Nanobody edits against a YraN family protein

The target is a YraN family protein from Slackia.

Target sequence: MCNNSLFEKAVKASARFLERRGYEVAEQNWSPEGSDESVPLIAYDDDTLVFIDVKVRNGAEGFAPEAETDREAMEVLAAKYLAETDVDPDFRVRFDIISMMVIAESRALLRHHINAFSEAA

Starting nanobody, numbered sequentially along the chain: QVQLAESGGGLVQAGGSLRLSCAASGRTSSLSRMGWFRQAPGKERDFVAGITIKNGSTYYADSVKGRFTITRDNYKNTLYLQMDSLKPEDTAVYYCKGLYRDETTGRIEAVWGQGTLVTVSS

Computed backbone of the complex, before any changes:
């Protein structure tokens, strides 16, 4: 069929991972009106609104590299979200990447790359 | 300055219900978001439910969706958590959290209540 099922499970698992670390998950798979593009997760980390890309691979392939994230697309989607919502402008904005690797039917490894869009890549 | 005070915790049988309250006082007009978190013994503080003050949008951890309901009474400045179909796994200290603009720094800051214990017996 398609990889959407694996991706949807990865987004849900990533949301749970963040919630257990005190993030307030605001959106899963958010899209602006009329767009086919989406942000996998949007969450608050205290004073910071975090836009989070989610990558998932089979364990034989290893973790997805950060370069697979389209940084410009994510930044455009974040700007649209901020324009459409009543987010307090004093919140900081951050971009993260969560990479998951499925190693068994019910087990996956997870890396959380905080502030992945920093200049010092 | 914003202060938060939780109440409504207690002992309840599995399958039962409780309603938690969080009274906000002080400069409550500076609140941007409020929410509930919980901490079981030996574990980190988990997100449970949140609400955006300005538009009323609500968000829930997947583990509580369909069982817990967050609401806010704008007149009383009180946040509620209605907890139904309680499970022993819900046993924790429940904390109210607020995010507010600190007028001195101009930054968004967090404030926490002192917590209220919920024990769900099997």

All structures and binding effects here are computed estimates, and none has been checked by experiment.

1. Q: How does R33Y, in the binder's CDR1, compare with the starting design? A: The calculation strongly disfavors it. R33 forms a salt bridge with target E24 and packs against target Y44, whereas the mutant has no reliable binding pose. Tyrosine offers a packing surface but no positive charge, so losing the ion pair is a likely cause. The starting sequence remains the working design.

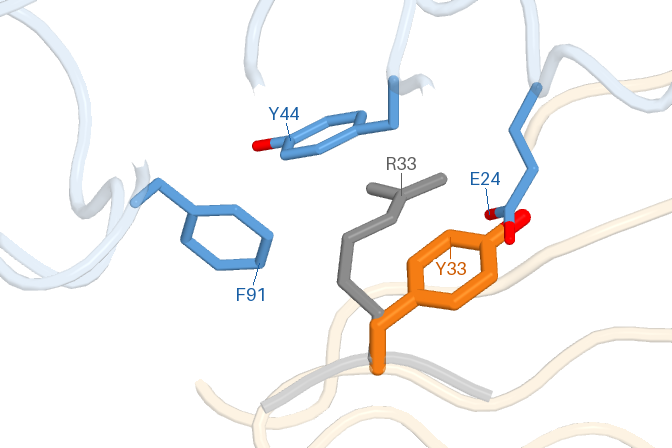
R33Y is overlaid on the earlier design's pose, with the old side chain gray, the new one orange and target E24, Y44 and F91 blue. Each close-up shows one of several predicted models, with close polar atoms joined by dashes; the text follows the consensus of the predictions, so the two can differ.

2. Q: What happens with L99I in CDR3? A: This edit is strongly disfavored and is dropped. L99 rests against target D46 and F91, but with isoleucine the complex cannot be modeled with confidence. The two side chains are equally large and similarly hydrophobic, which suggests that isoleucine's branch near the backbone is the wrong shape here.

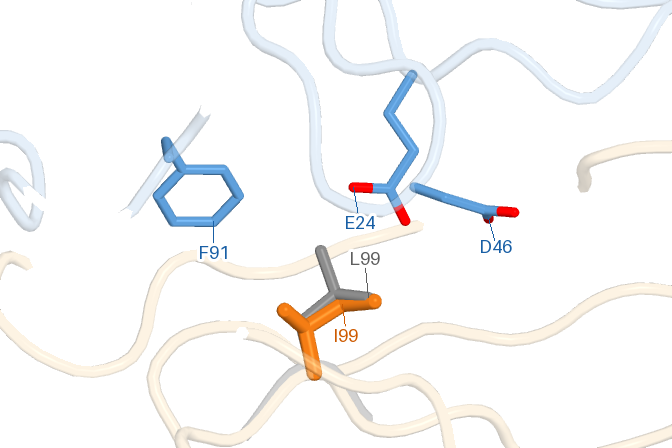
L99I is shown with target E24, D46 and F91.

3. Q: How does the CDR1 edit R33M fare? A: It is heavily disfavored by the calculation, and arginine stays. No dependable pose emerges. Methionine is long and flexible like arginine, but it cannot form the salt bridge with target E24, so reach alone seems insufficient.

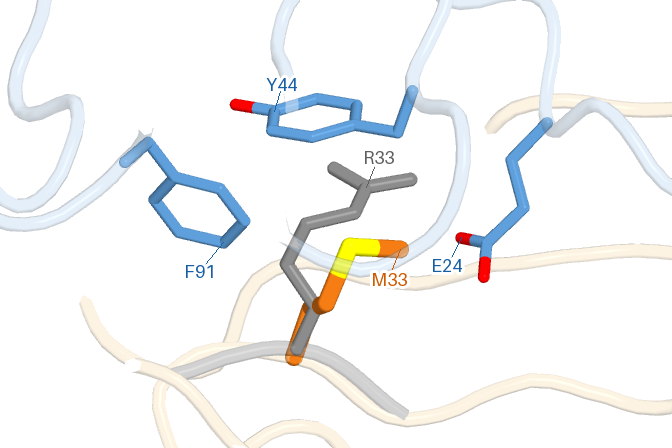
R33M is overlaid on the earlier pose beside target E24, Y44 and F91.

4. Q: What is the effect of Y59W in CDR2? A: The mutant is disfavored by a wide margin and is set aside. Y59 packs against A26 on a target strand, while the tryptophan mutant finds no convincing placement. The larger double ring may be too bulky for this spot.

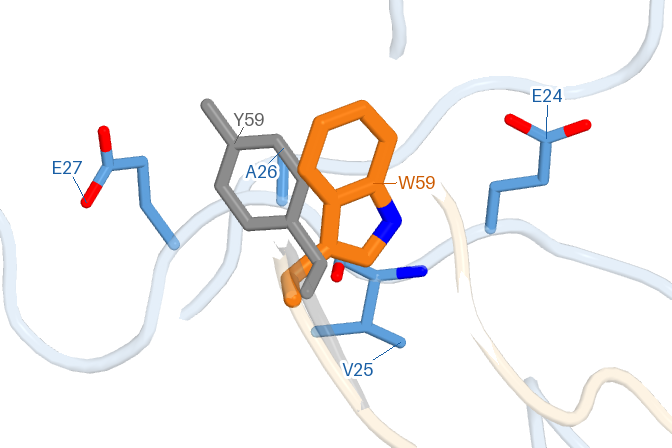
Y59W appears with target E24, V25, A26 and E27.

5. Q: How does the calculation treat L99S in CDR3? A: It plainly disfavors the edit, so leucine remains. Serine keeps no consistent contact with the target, giving up leucine's packing against target D46 and F91. A small polar side chain probably leaves that surface uncovered, although the penalty is milder than for isoleucine.

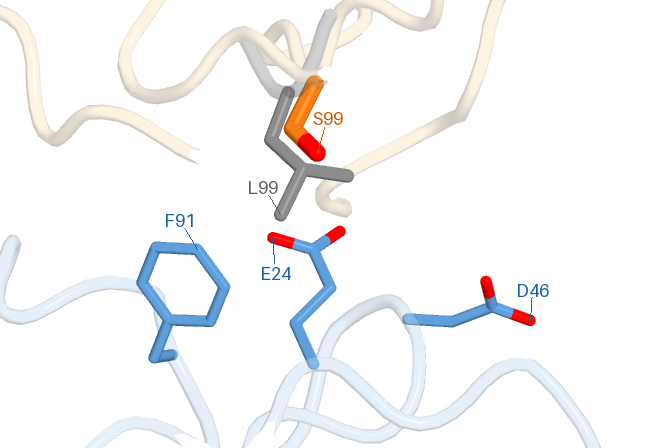
L99S is drawn with target E24, D46 and F91.

6. Q: What does N55D do in CDR2? A: The calculation is essentially indifferent, and the edit is not kept. N55 has no lasting target contact, and aspartate only grazes target D86. Two acids could repel each other, but this position appears too peripheral for that to matter.

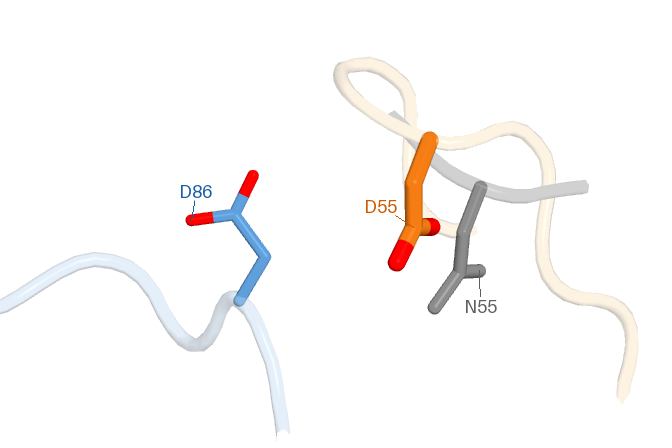
N55D is shown with target D86.

7. Q: How does I108N, in CDR3, compare with the working design? A: It is strongly disfavored and goes no further. I108 packs against D47, D90 and F91 in the target's loops, and the mutant lacks a trustworthy pose. Asparagine's compact polar amide may be a poor substitute for that packing surface.

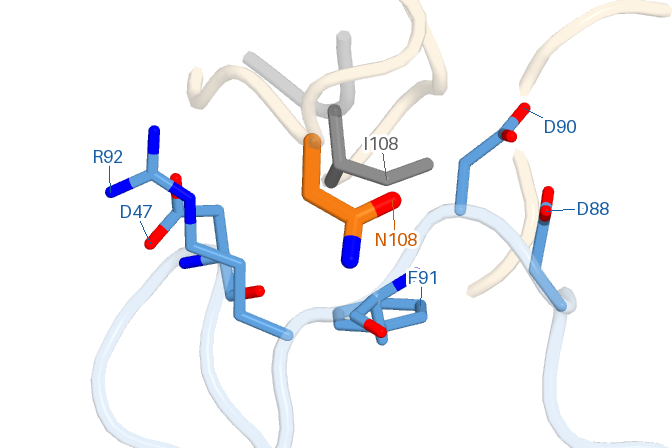
I108N is overlaid on the earlier pose with target D47, D88, D90, F91 and R92.

8. Q: What follows from R101P in CDR3? A: The result is about neutral, and the working design keeps arginine. R101 forms a salt bridge with target D90, while proline merely brushes target D88 and D90. The ion pair thus seems dispensable, perhaps because it is exposed to water or because a stiffer loop offsets its loss.

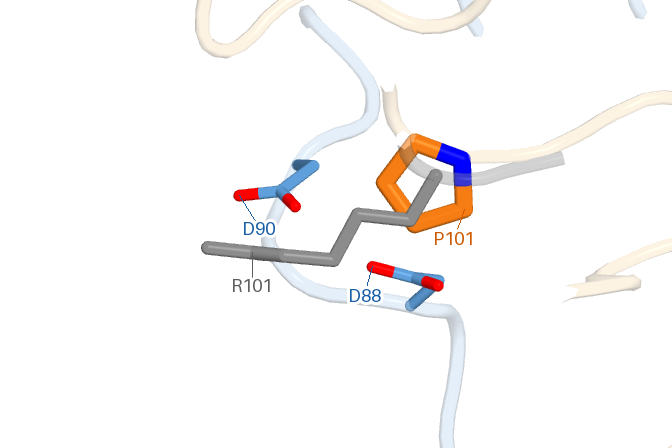
R101P appears with target D88 and D90.

9. Q: What is the outcome of A110P in CDR3? A: The calculation favors it, and this mutant becomes the working design. Alanine and proline each make only glancing contact with target D46, so the contacts do not explain the gain. Proline restricts the backbone and may help hold CDR3 in a suitable shape.

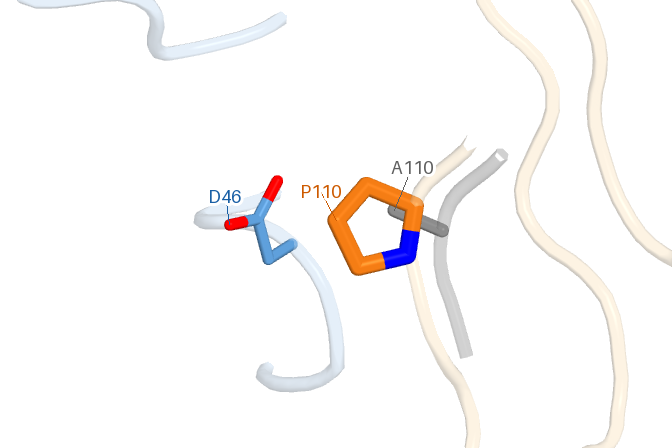
A110P is drawn with target D46.

10. Q: How does the CDR3 edit I108R perform? A: It is sharply disfavored, leaving I108 in place. Isoleucine's packing against target D47, D90 and F91 gives way to an uncertain pose. A positive charge might seem suited to the two aspartates, but arginine's long side chain may not fit the space between these loops.

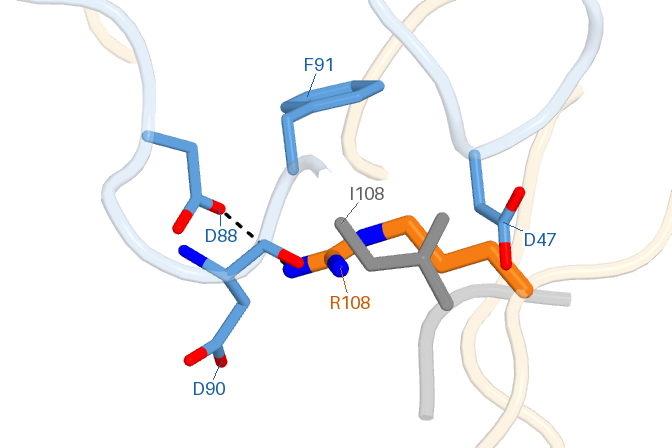
I108R is shown with target D47, D88, D90 and F91.

11. Q: What happens with K54Y in CDR2? A: The calculation strongly disfavors this mutant, and lysine is retained. In the current working design, K54 both packs against target D86 and forms a salt bridge with it. Tyrosine preserves only the packing. The missing charge may contribute, as may the substitution of a rigid ring for a flexible chain.

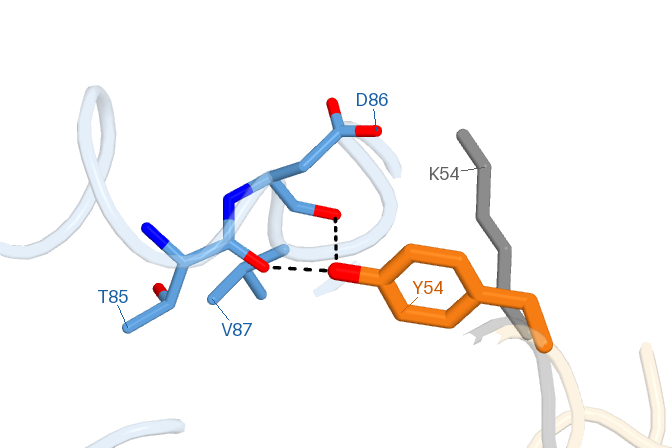
K54Y appears with target T85, D86 and V87.

12. Q: How does R33L in CDR1 fare? A: It is disfavored by a large margin and is discarded. R33 now packs against target F91 as well as Y44, while still pairing with target E24. Leucine could suit the aromatic neighbors, yet no reliable pose results, again pointing to a need for arginine's charged tip.

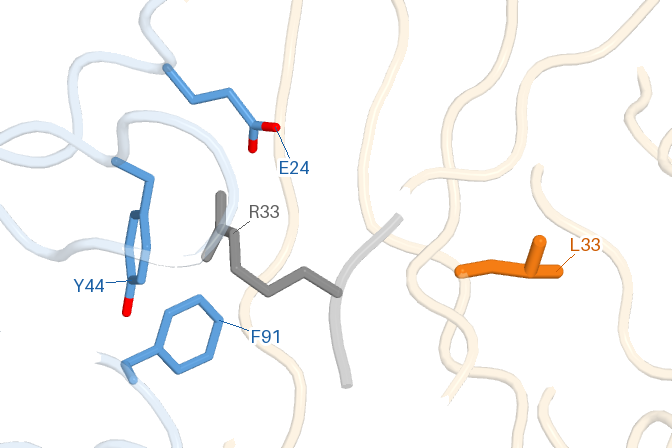
R33L is overlaid on the earlier pose with target E24, Y44 and F91.

13. Q: What is the effect of I108H in CDR3? A: The edit is favored by the calculation and joins A110P in the working design. Histidine keeps the packing against target D47 and F91, loses that against target D90, and adds a backbone hydrogen bond with target D47. Binder R107 also regains its packing against target R92. A flat, polar ring may suit this mixed acidic and aromatic patch, with more packing surface than asparagine and less length than arginine.

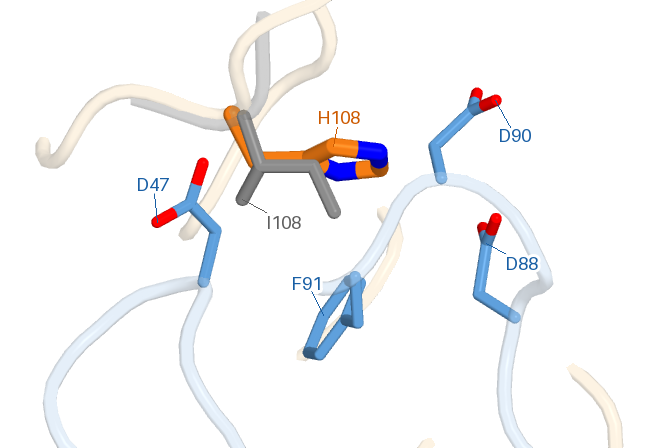
I108H is drawn with target D47, D88, D90 and F91.

14. Q: How does the calculation rate R33V in CDR1? A: It strongly disfavors the mutant, so the working design is unchanged. The model cannot place this nanobody with confidence. Valine is uncharged and short, so it cannot pair with target E24 and probably falls short of target Y44 and F91.

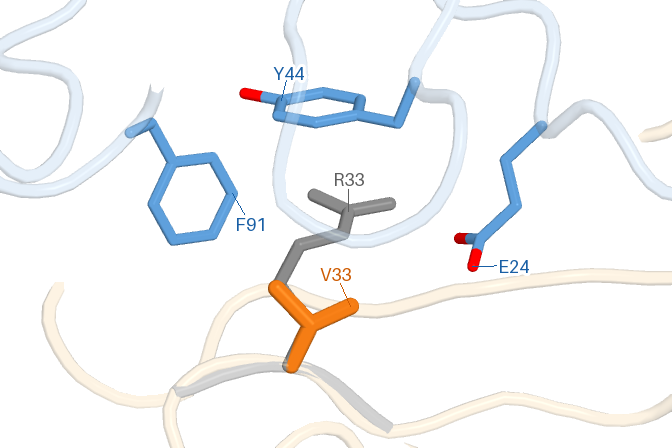
R33V is overlaid on the earlier pose beside target E24, Y44 and F91.

15. Q: What does R33L do now that the working design carries I108H? A: Once more it is heavily disfavored and is not adopted. As before, leucine removes the salt bridge to target E24 and yields no dependable pose. The gain in CDR3 evidently does not make up for losing arginine in CDR1.

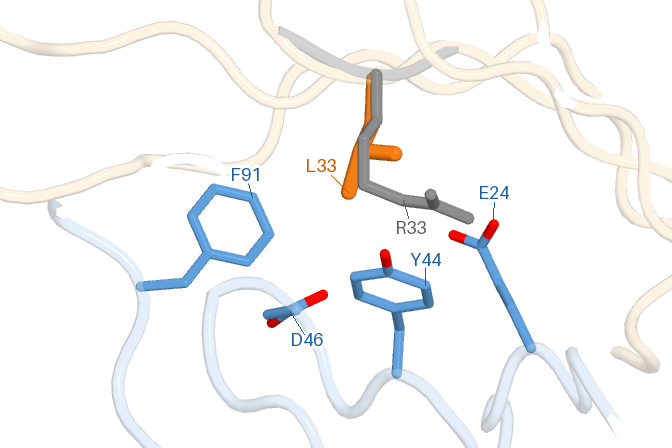
R33L is overlaid on the earlier pose with target E24, Y44, D46 and F91.

16. Q: How does Y59I, in CDR2, compare with the working design? A: The calculation favors it, and the edit is carried forward. Isoleucine keeps tyrosine's contact with target A26 and also packs against target Y44. Elsewhere, binder H108 gains a hydrogen bond to target D90, and binder D62 gains a backbone hydrogen bond with target E19, although this puts two negative charges close together. Binder F37 loses its packing against target E24. Together with the tryptophan result, these shifts suggest that a compact hydrophobic side chain lets the nanobody settle better against the target's strands.

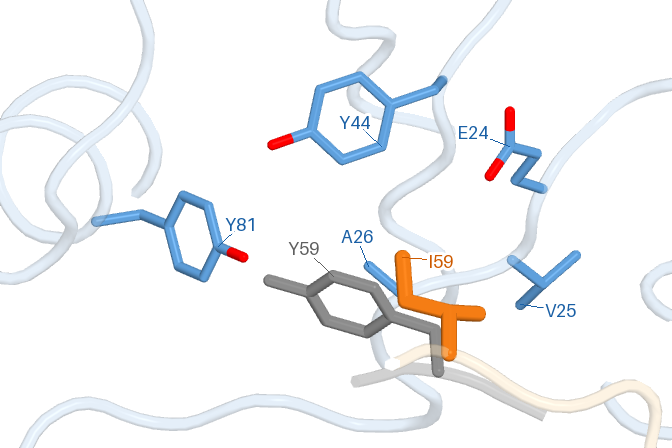
Y59I is shown with target E24, V25, A26, Y44 and Y81.

17. Q: What follows from L99F in CDR3? A: This mutant is strongly disfavored, and L99 stays. Leucine now packs against target D46, D47 and F91, whereas phenylalanine retains only D46. Binder R107 loses both its salt bridge to target D47 and its packing against target R92, and the hydrogen bond between binder D62 and target E19 disappears. Such scattered losses suggest that the larger ring pushes the interface out of alignment.

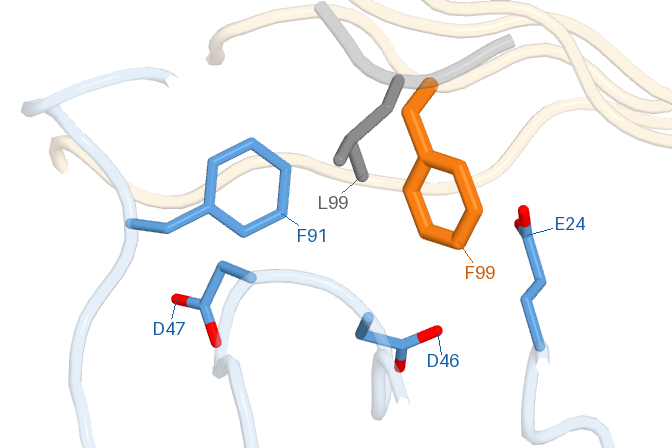
L99F appears with target E24, D46, D47 and F91.

18. Q: What is the outcome of N55S in CDR2? A: It is neither favored nor disfavored, and asparagine is kept. Both residues only skim target D86. Neighboring binder K54 loses its salt bridge to D86 at no evident cost, which suggests that the large penalty for K54Y involves more than the loss of that ion pair.

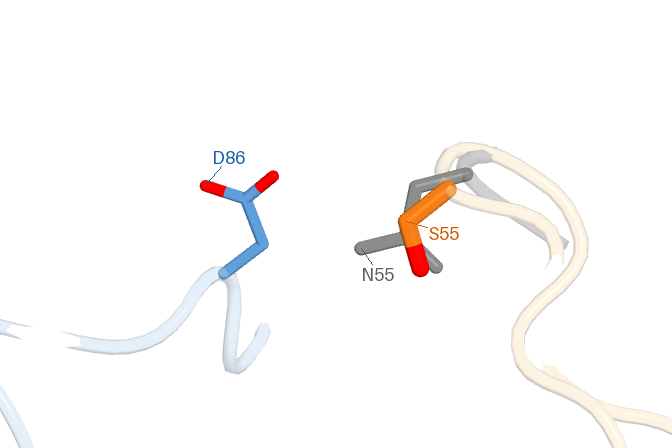
N55S is drawn with target D86.

The best design overall carries Y59I, I108H and A110P. The calculation strongly favors it over the starting nanobody and models its interface with confidence.

Final sequence: QVQLAESGGGLVQAGGSLRLSCAASGRTSSLSRMGWFRQAPGKERDFVAGITIKNGSTIYADSVKGRFTITRDNYKNTLYLQMDSLKPEDTAVYYCKGLYRDETTGRHEPVWGQGTLVTVSS

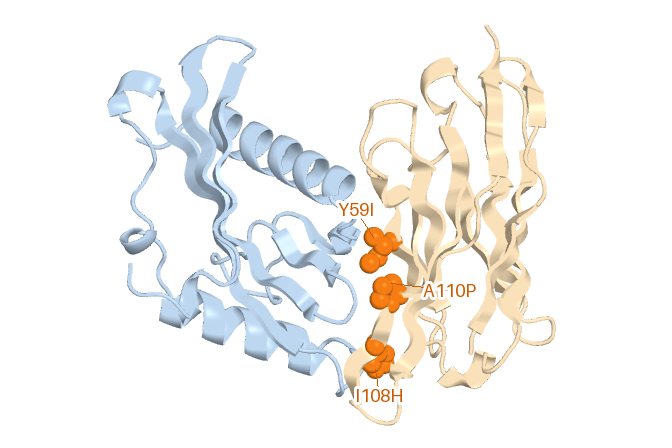
The final complex shows the target in pale blue, the binder in pale orange and the side chains that differ from the start as orange spheres.

What does this target want from a binder? The predictions favor a combination of positive charge and closely fitted packing on its largely acidic surface. Arginine at binder position 33 pairs with target E24 and lies against Y44 and F91, and every uncharged replacement tried is strongly disfavored. Position 99 is best served by leucine against target D46, D47 and F91, with isoleucine, serine and phenylalanine all doing worse.

At binder position 108, the predictions prefer histidine, which both packs and hydrogen bonds at target D47 and D90. Isoleucine is workable there, while asparagine and arginine are to be avoided. Position 59 favors compact, hydrophobic isoleucine against target A26 and Y44, and disfavors bulky tryptophan. Proline is preferred to alanine at 110, possibly for loop shape, and lysine to tyrosine at 54, beside target D86. Positions 55 and 101 tolerate the edits tried, so not every modeled salt bridge is essential.

The final model also pairs binder K97 with target D46 and binder R107 with target D47. In the binder's framework, F37 packs against target G22, D46 against target R20, and F47 against target E19, Y23 and E24, while D62 hydrogen bonds with target E19 and Q28. No mutant tests these binder positions, so their importance is inferred from the predicted structure alone.